User: The target is a DUF3108 domain-containing protein from Tepidimonas.

Target sequence: MEYEVLGEAKGLSYRADAVLDWRPDDERYRLELALRAFLVGSRVQVSSGVLTPMGLQPSRFEDRARRERWLAFDWPAPPEPGRAHADGGTAIEGLPAGTQDRLGVFVQLGGWVDAMAPGQRWRIPVASLGRLELWTVEVVGREPITVPAGSFDAVRLRRVPEGEQGLSVEAWYTPAIAGLPVRIVLQQPHGERVDQRLRHWRPAGTPP

Starting minibinder sequence: MEFIEKIPPGRYVAIAPNGRVIEKDKKDRYVLRYYKLSKKYYGIIIDRKKGDLYFFKVKSEEEAIKFFKEFVKERK

Computed backbone of the complex, before any changes:
């Protein structure tokens, strides 16, 4: 899936191209978001892990820009909770089952959109590169949306962090494009806004 | 059919990304999602009003639908 990206920070705007590549393979998955912007550089995020009946179980998250950051997950046998450690040595203990990284969360949410109703709140633990957050995701409702790829009837999801330092997130999903978003808006509390709008997509083929 | 787990609202979201909705009740309160993972077949019944998820293993789509219809009938 290809996106047109508009980034805004400190009164400056930039445009970029992003490619989201979702590759489930039997019991495993790889999810890559590659962003390229002239004069800004490139950024590649990768989520990989295991597909389970209960959802994605990440093994590793990588965020590669001017420097490489990563988060590695370890999932012991139940009932022992999961844990993660970051490239800087920070450890996160007590991960509940269903915890996602910051990229895989969008695929995890996309798998449930058919079952969501306006006004519901869905909670999902998200491990970032230093802490565990509990995302409360509100189902705003259905609305028309126009992106470069066309116009869709979409379900809008919204995460508003409780504190002033958290990332604000909005995502739009349509039945026409199963499990992957048609738009994602990320807003840093004191900074950059990144708006990713679908430009082109390949219809999902279901393997026999 | 093997029932695995009831997941109450506000715990977390569990999915398989390759699943699909295959059945709904008349009031659109209960939704059945069906999917395959590693040659195993699963169903999830979603109560859109309460937010509960009912997760179970099945042998076929037909078995999942049959269980869903019984589930809805018992919960009028």
């Amino acid at each position: 899936m290809e996106y047109e990206v508009l980034g805004e920070a400190k009164g400056l705007s930039y445009r970029a191209d992003a490619v989201l590549d979702w590759r489930p393979d039997d019991e495993r998955y790889r999810l890559e978001l590659a962003l390229r912007a002239f004069l800004v550089g490139s950024r590649v995020q990768v989520s990989s892990g295991v597909l389970t009946p209960m959802g994605l179980q990440p093994s590793r998250f990588e965020d590669r820009a001017r420097r490489e950051r990563w988060l590695a997950f370890d999932w012991p046998a139940p009932p022992e909770p999961g844990r993660a450690h970051a490239d800087g040595g920070t450890a996160i203990e007590g991960l509940p089952a269903g915890t996602q990284d910051r990229l895989g969360v969008f695929v995890q949410l996309g798998g449930w959109v058919d079952a969501m109703a306006p006004g519901q709140r869905w909670r999902i633990p998200v491990a970032s590169l230093g802490r565990l957050e509990l995302w409360t995701v509100e189902v705003v409702g259905r609305e028309p949306i126009t992106v470069p790829a066309g116009s869709f009837d979409a379900v809008r999801l919204r995460r508003v962090p409780e504190g002033e330092q958290g990332l604000s997130v909005e995502a739009w999903y349509t039945p026409a494009i199963a499990g992957l978003p048609v738009r994602i808006v990320l807003q840093q509390p004191h900074g950059e806004r990144v708006d990713q709008r679908l430009r082109h997509w390949r219809p999902a083929g279901t393997p026999p | 059919m093997e029932f695995i787990e009831k997941i109450p609202p506000g715990r977390y979201v569990a999915i398989a990304p390759n699943g699909r909705v295959i059945e709904k009740d008349k009031k659109d309160r209960y939704v059945l999602r069906y999917y395959k993972l590693s040659k195993k077949y699963y169903g999830i019944i979603i109560d859109r009003k309460k937010g509960d998820l009912y997760f179970f293993k099945v042998k076929s789509e037909e078995e999942a639908i049959k269980f869903f219809k019984e589930f809805v009938k018992e919960r009028k």

Reply: All structures and binding effects discussed here are predicted, and none is measured.

User: What does the binder mutation I44M do?

Reply: This mutant is expected to bind about as well as the start, which remains the running best. The binder cannot be reliably placed on the target with either Ile44 or Met44 in this strand, so there are no contacts to compare.

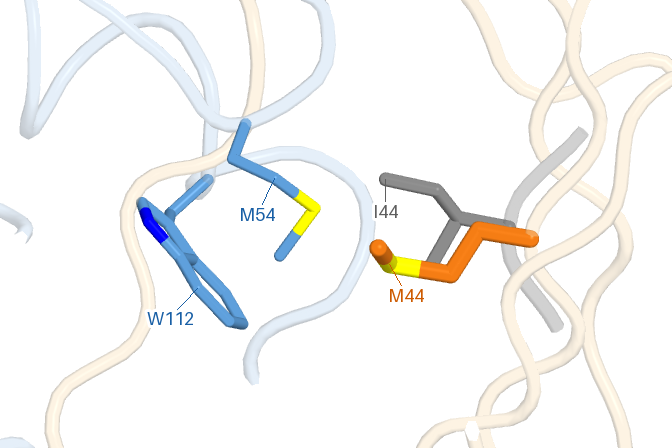
I44M near target Met54 and Trp112, with the old side chain gray, the new one orange and target residues blue. These views use one predicted model apiece and draw its polar contacts as dashes; the text follows the consensus of the predictions, so the two can differ.

User: What about V13Y, in a loop?

Reply: Predicted binding is essentially unchanged, so valine stays. The larger, aromatic side chain still leaves the binder's placement uncertain.

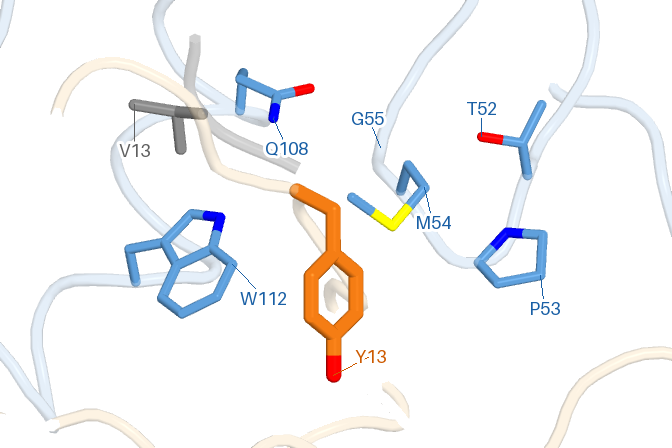
V13Y near target Met54, Gln108 and Trp112, with the old binder laid onto the new pose.

User: And A14G together with R33M?

Reply: This is expected to be a stronger binder, and it becomes the running best. A defined pose now emerges, with the binder's loop residue Gly14 grazing target Met54, Gly55, Gln108 and Trp112, and its strand residue Met33 resting against Ala115 on a target helix. Glycine may let the loop fit closer, and methionine may suit that nonpolar spot better than charged arginine, but neither can be credited separately.

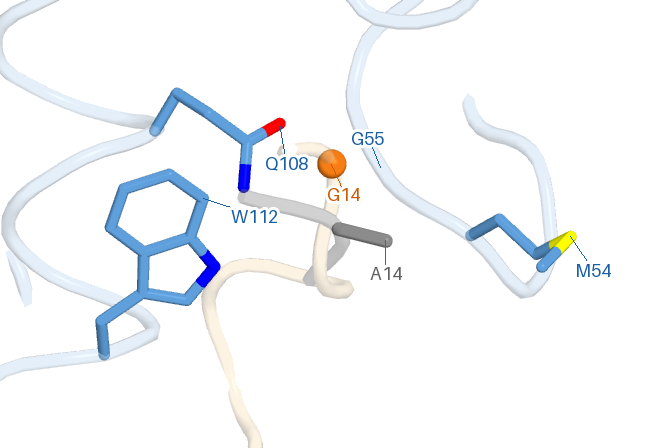
A14G beside target Met54, Gly55, Gln108 and Trp112.

User: How does I15V fare on that background?

Reply: It is expected to be neither a stronger nor a weaker binder, and it is not kept. Binder Val15 lies against target Trp112 as Ile15 does, but lacks its backbone hydrogen bond to target Gln108. Binder Tyr12 gains packing against target Arg123, Pro125 and Leu134, which may offset the loss.

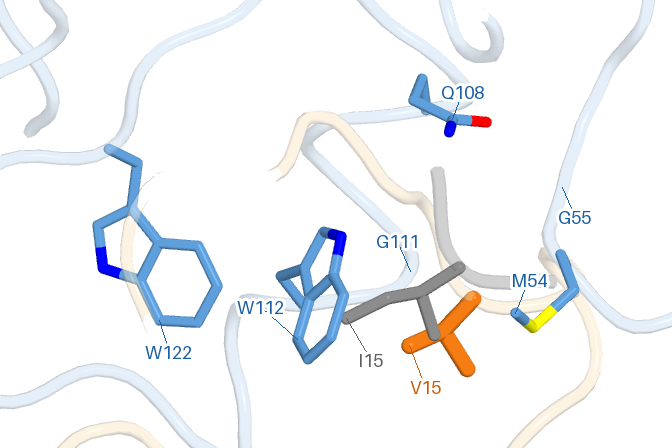
I15V near target Gln108, Gly111 and Trp112.

User: What if I7V, V13Y, I15V and F55Y come together?

Reply: A stronger binder is expected, and all four pass into the running best. In the binder's strands, Val7 gives up the contact Ile7 makes with target Met54, while Tyr55 keeps Phe55's contact with Met54 but not with target Pro53. In its loop, Tyr13 only brushes target Ala97, Gly98, Gln108 and Trp112, whereas Val13 sits against Trp112. Binder Val15 loses the Gln108 hydrogen bond but meets target Gly111 as well as Trp112. These contacts do not explain the gain or single out a mutation.

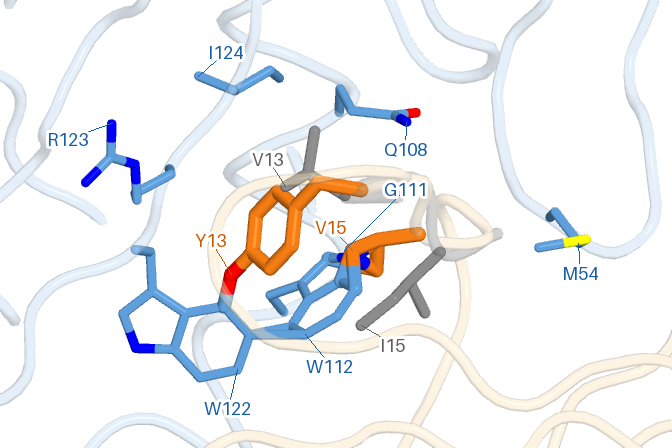
V13Y and I15V near target Gln108, Gly111 and Trp112.

User: What happens with Y13Q?

Reply: The mutant is expected to be a stronger binder and takes over as the running best. In place of tyrosine's glancing contacts, binder Gln13 packs against target Met54 and makes a backbone hydrogen bond to target Trp112. A slimmer, more flexible side chain probably helps the loop settle between them.

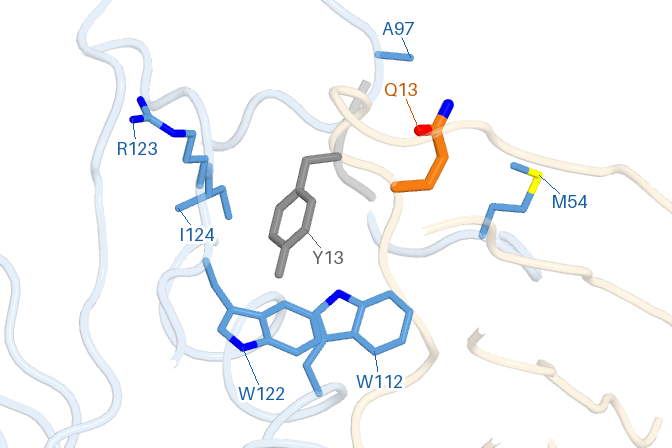
Y13Q with target Met54, Ala97 and Trp112.

User: What does R11D do in the same loop?

Reply: It is expected to give a much weaker binder, so Arg11 stays. Neither side chain holds a steady contact with the target, but neighboring binder Tyr12 leaves target Pro96, Arg123 and Pro125 for Trp112, and binder Ser38 picks up target Glu27. The charge reversal may act indirectly, by rearranging the loop.

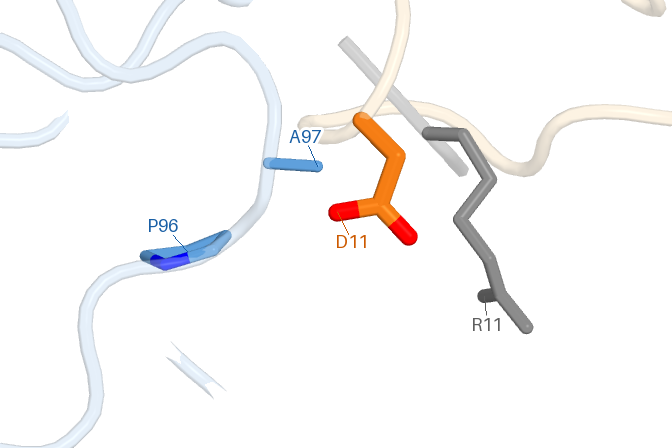
R11D with target Pro96 and Ala97.

User: How about V7L?

Reply: A much weaker binder is expected, and the running best keeps valine. Binder Leu7 presses on target Met54, which Val7 only skims. New contacts form with target Gln108, Leu56 and Glu27, but binder Met33 and Ile44 both come off target Trp112, and binder Ser38 loses its hydrogen bond to the backbone of target Asp26. Leucine's shape may tilt the binder's sheet away from the tryptophan.

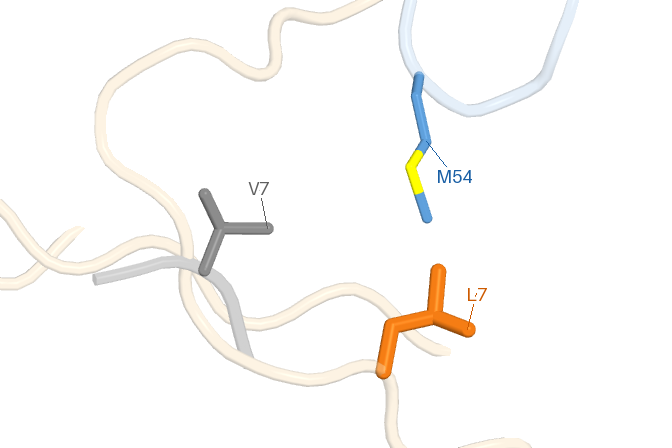
V7L beside target Met54, with the old binder laid onto the new pose.

User: What comes of combining Q13I, A16N, V21H and Y55L?

Reply: This mutant is expected to be a far weaker binder, and none of its mutations is kept. Binder Val21 packs against target Asp114 and Ala115, with a backbone hydrogen bond to Asp114, whereas His21 hardly reaches Asp114. Binder Ile13 trades target Met54 for contacts with Gln108, Trp112 and Trp122, binder Asn16 loses alanine's light touch on target Gly111, and binder Leu55 adds target Pro53. Elsewhere, binder Glu5, Tyr12 and Met33 lose target Met54, Pro96 and Ala115, respectively. Loosening around Asp114 and Ala115 is a plausible cause, though no mutation is isolated.

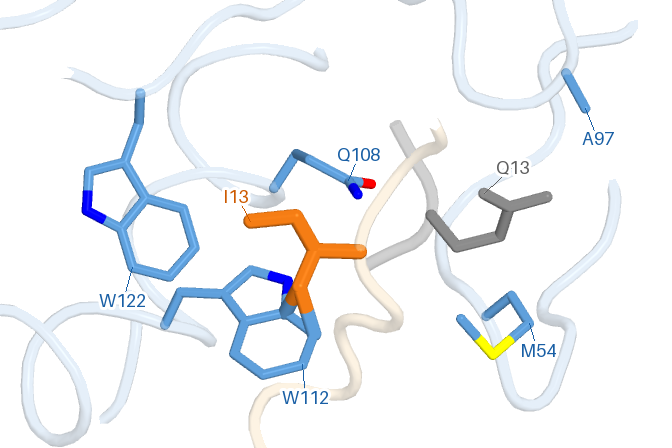
Q13I among target Met54, Gln108, Trp112 and Trp122.

User: And Y55E alone?

Reply: The expectation is a much weaker binder, so tyrosine stays. Binder Tyr55 lies against target Met54, while the Glu55 mutant has no reliable pose. A carboxylate is probably a poor substitute for an aromatic ring beside that nonpolar side chain.

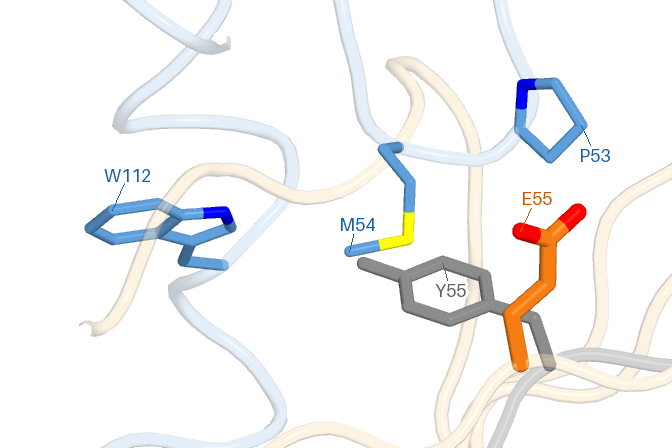
Y55E near target Pro53, Met54 and Trp112.

User: What is the effect of L37V?

Reply: It is expected to make a stronger binder, which becomes the running best. Binder Leu37 spans target Leu51, Thr52 and Pro53, while Val37 meets only Leu51, and binder Ser38 loses its hydrogen bond to the target's Asp26 backbone. These losses do not account for the gain. Valine's beta-branched shape favors strands, so it may simply suit this strand position better.

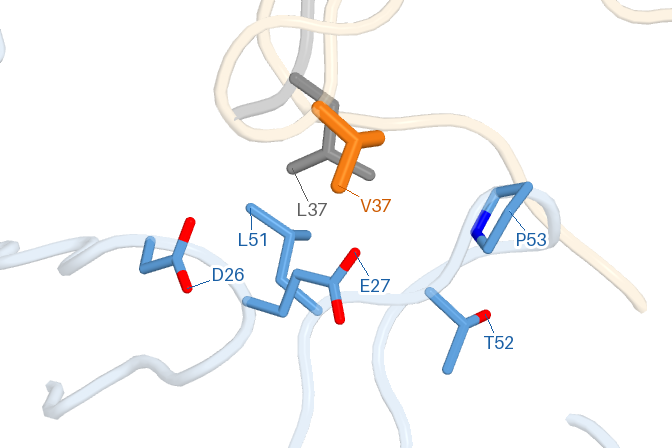
L37V beside target Leu51, Thr52 and Pro53.

User: How does R11D behave with Val37 in place?

Reply: Here too it is expected to be a much weaker binder, and Arg11 is retained. Unlike arginine, binder Asp11 forms a salt bridge with target Arg123, but binder Tyr12 loses its packing against target Arg123, Pro125 and Leu134. Both R11D mutants disturb Tyr12, suggesting that its seating is worth more than the new charge pair.

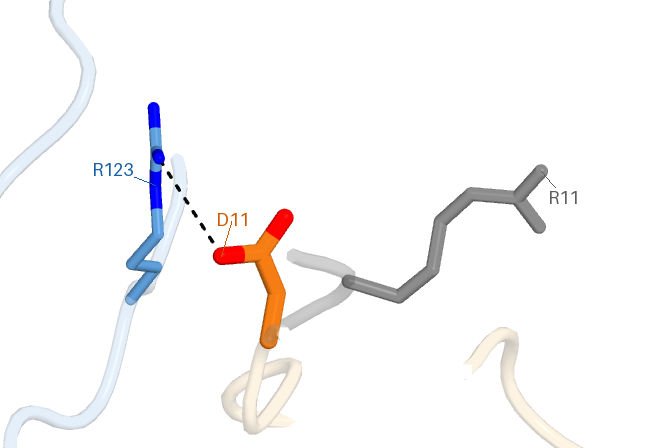
R11D and target Arg123, with the old binder laid onto the new pose.

User: What about G51Q?

Reply: A far weaker binder is expected, leaving the running best unchanged. Binder Gly51, in a strand, has no lasting target contact, whereas Gln51 hydrogen-bonds to the backbone of target Arg121. Contacts also appear at target Ala97 and Gln108, but binder Tyr12 loses target Pro96, and binder Met33 and Ile44 part from target Trp112. As with V7L, a local gain seems to cost more valuable hydrophobic packing.

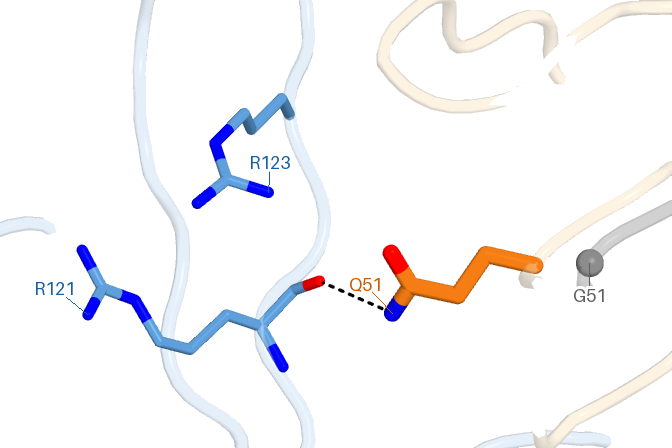
G51Q with target Arg121 and Arg123.

User: How do Y12A, G19A, I46V and K49E do together?

Reply: This is expected to be a much weaker binder and is set aside. Binder Tyr12 covers target Pro96, Gly98, Arg123, Pro125 and Leu134, but Ala12 reaches only Pro125. Binder Val46 merely grazes target Trp112 and Ala115, where Ile46 packs against Trp112. Binder Ala19 loses glycine's faint contacts, and position 49 stays off the target either way. Despite new contacts at target Ala115 and Gln120, binder Gln13 and Ser38 let go of target Met54 and Asp26. Trimming positions 12 and 46 could explain the drop, but their effects cannot be separated from the rest.

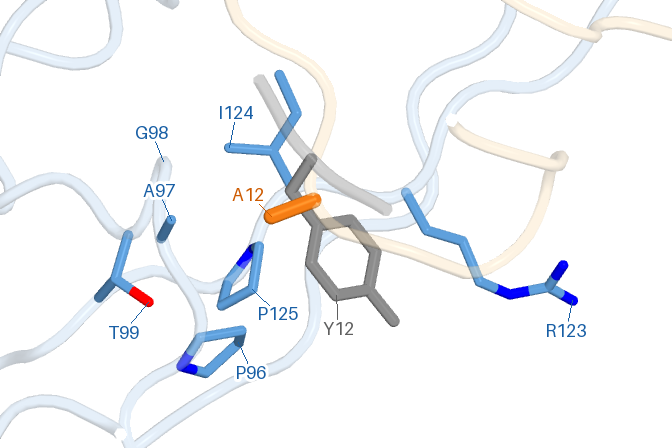
Y12A near target Pro96, Gly98, Arg123 and Pro125.

User: And I4M, E5D, G19Y and S38A?

Reply: The mutant is expected to be a far weaker binder, so the running best stands. Beforehand, binder Glu5 rests on target Met54, binder Ser38 hydrogen-bonds to target Asp26, and binder Ile4 and Gly19 touch the target lightly. Afterward, no dependable pose remains. Alanine lacks serine's hydroxyl and tyrosine may crowd position 19, but the cause is unresolved.

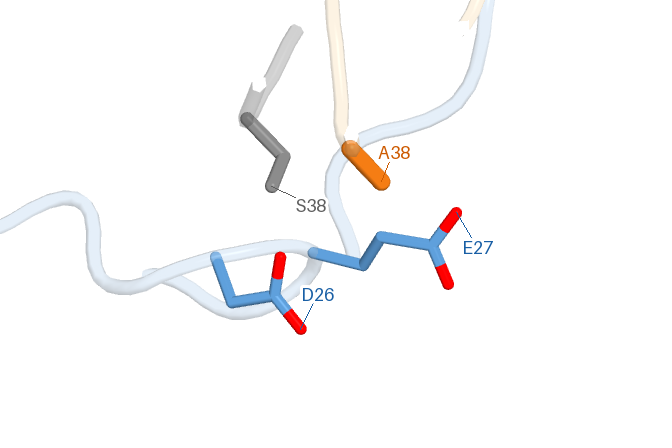
S38A with target Asp26 and Glu27.

User: Which design comes out best overall?

Reply: The best design is: MEFIEKVPPGRYQGVAPNGRVIEKDKKDRYVLMYYKVSKKYYGIIIDRKKGDLYYFKVKSEEEAIKFFKEFVKERK

It carries I7V, V13Q, A14G, I15V, R33M, L37V and F55Y relative to the start. It is expected to be a much stronger binder, and its interface is predicted with confidence.

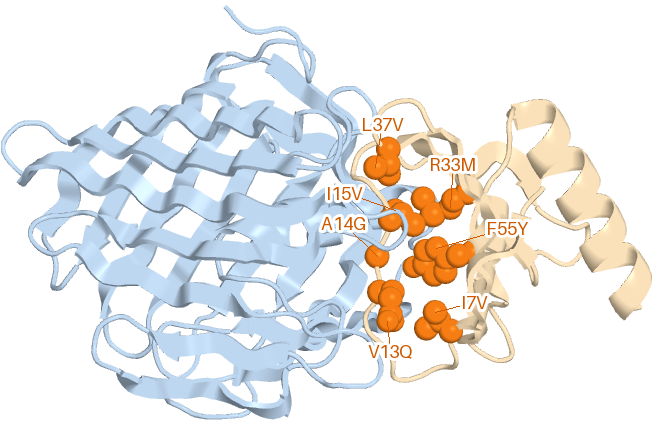
The final complex, with the target pale blue, the binder pale orange and side chains that differ from the start as orange spheres.

User: What does this target want from a binder?

Reply: The predictions favor nonpolar cover for target Trp112, supplied by binder Val15, Met33, Ile44, Ile46 and Leu53, with binder Val21 on nearby target Asp114 and Ala115. They favor aromatic rings against target Pro53 and Met54, from binder Tyr35, Tyr42 and Tyr55, and across the target's Pro96 and Pro125 patch, from binder Tyr12. Flexible Gln13 and tiny Gly14 suit the binder loop that hydrogen-bonds through its backbone to target Trp112 and Met54, while polar binder Ser38 and Arg48 bond to target Asp26 and the Ala115 backbone.

On the binder, the predictions also prefer valine to leucine at positions 7 and 37, and disfavor aspartate at 11, glutamate at 55 and glutamine at 51. A new contact appears to be a poor trade when it displaces binder Tyr12 or pulls the binder's sheet off target Trp112.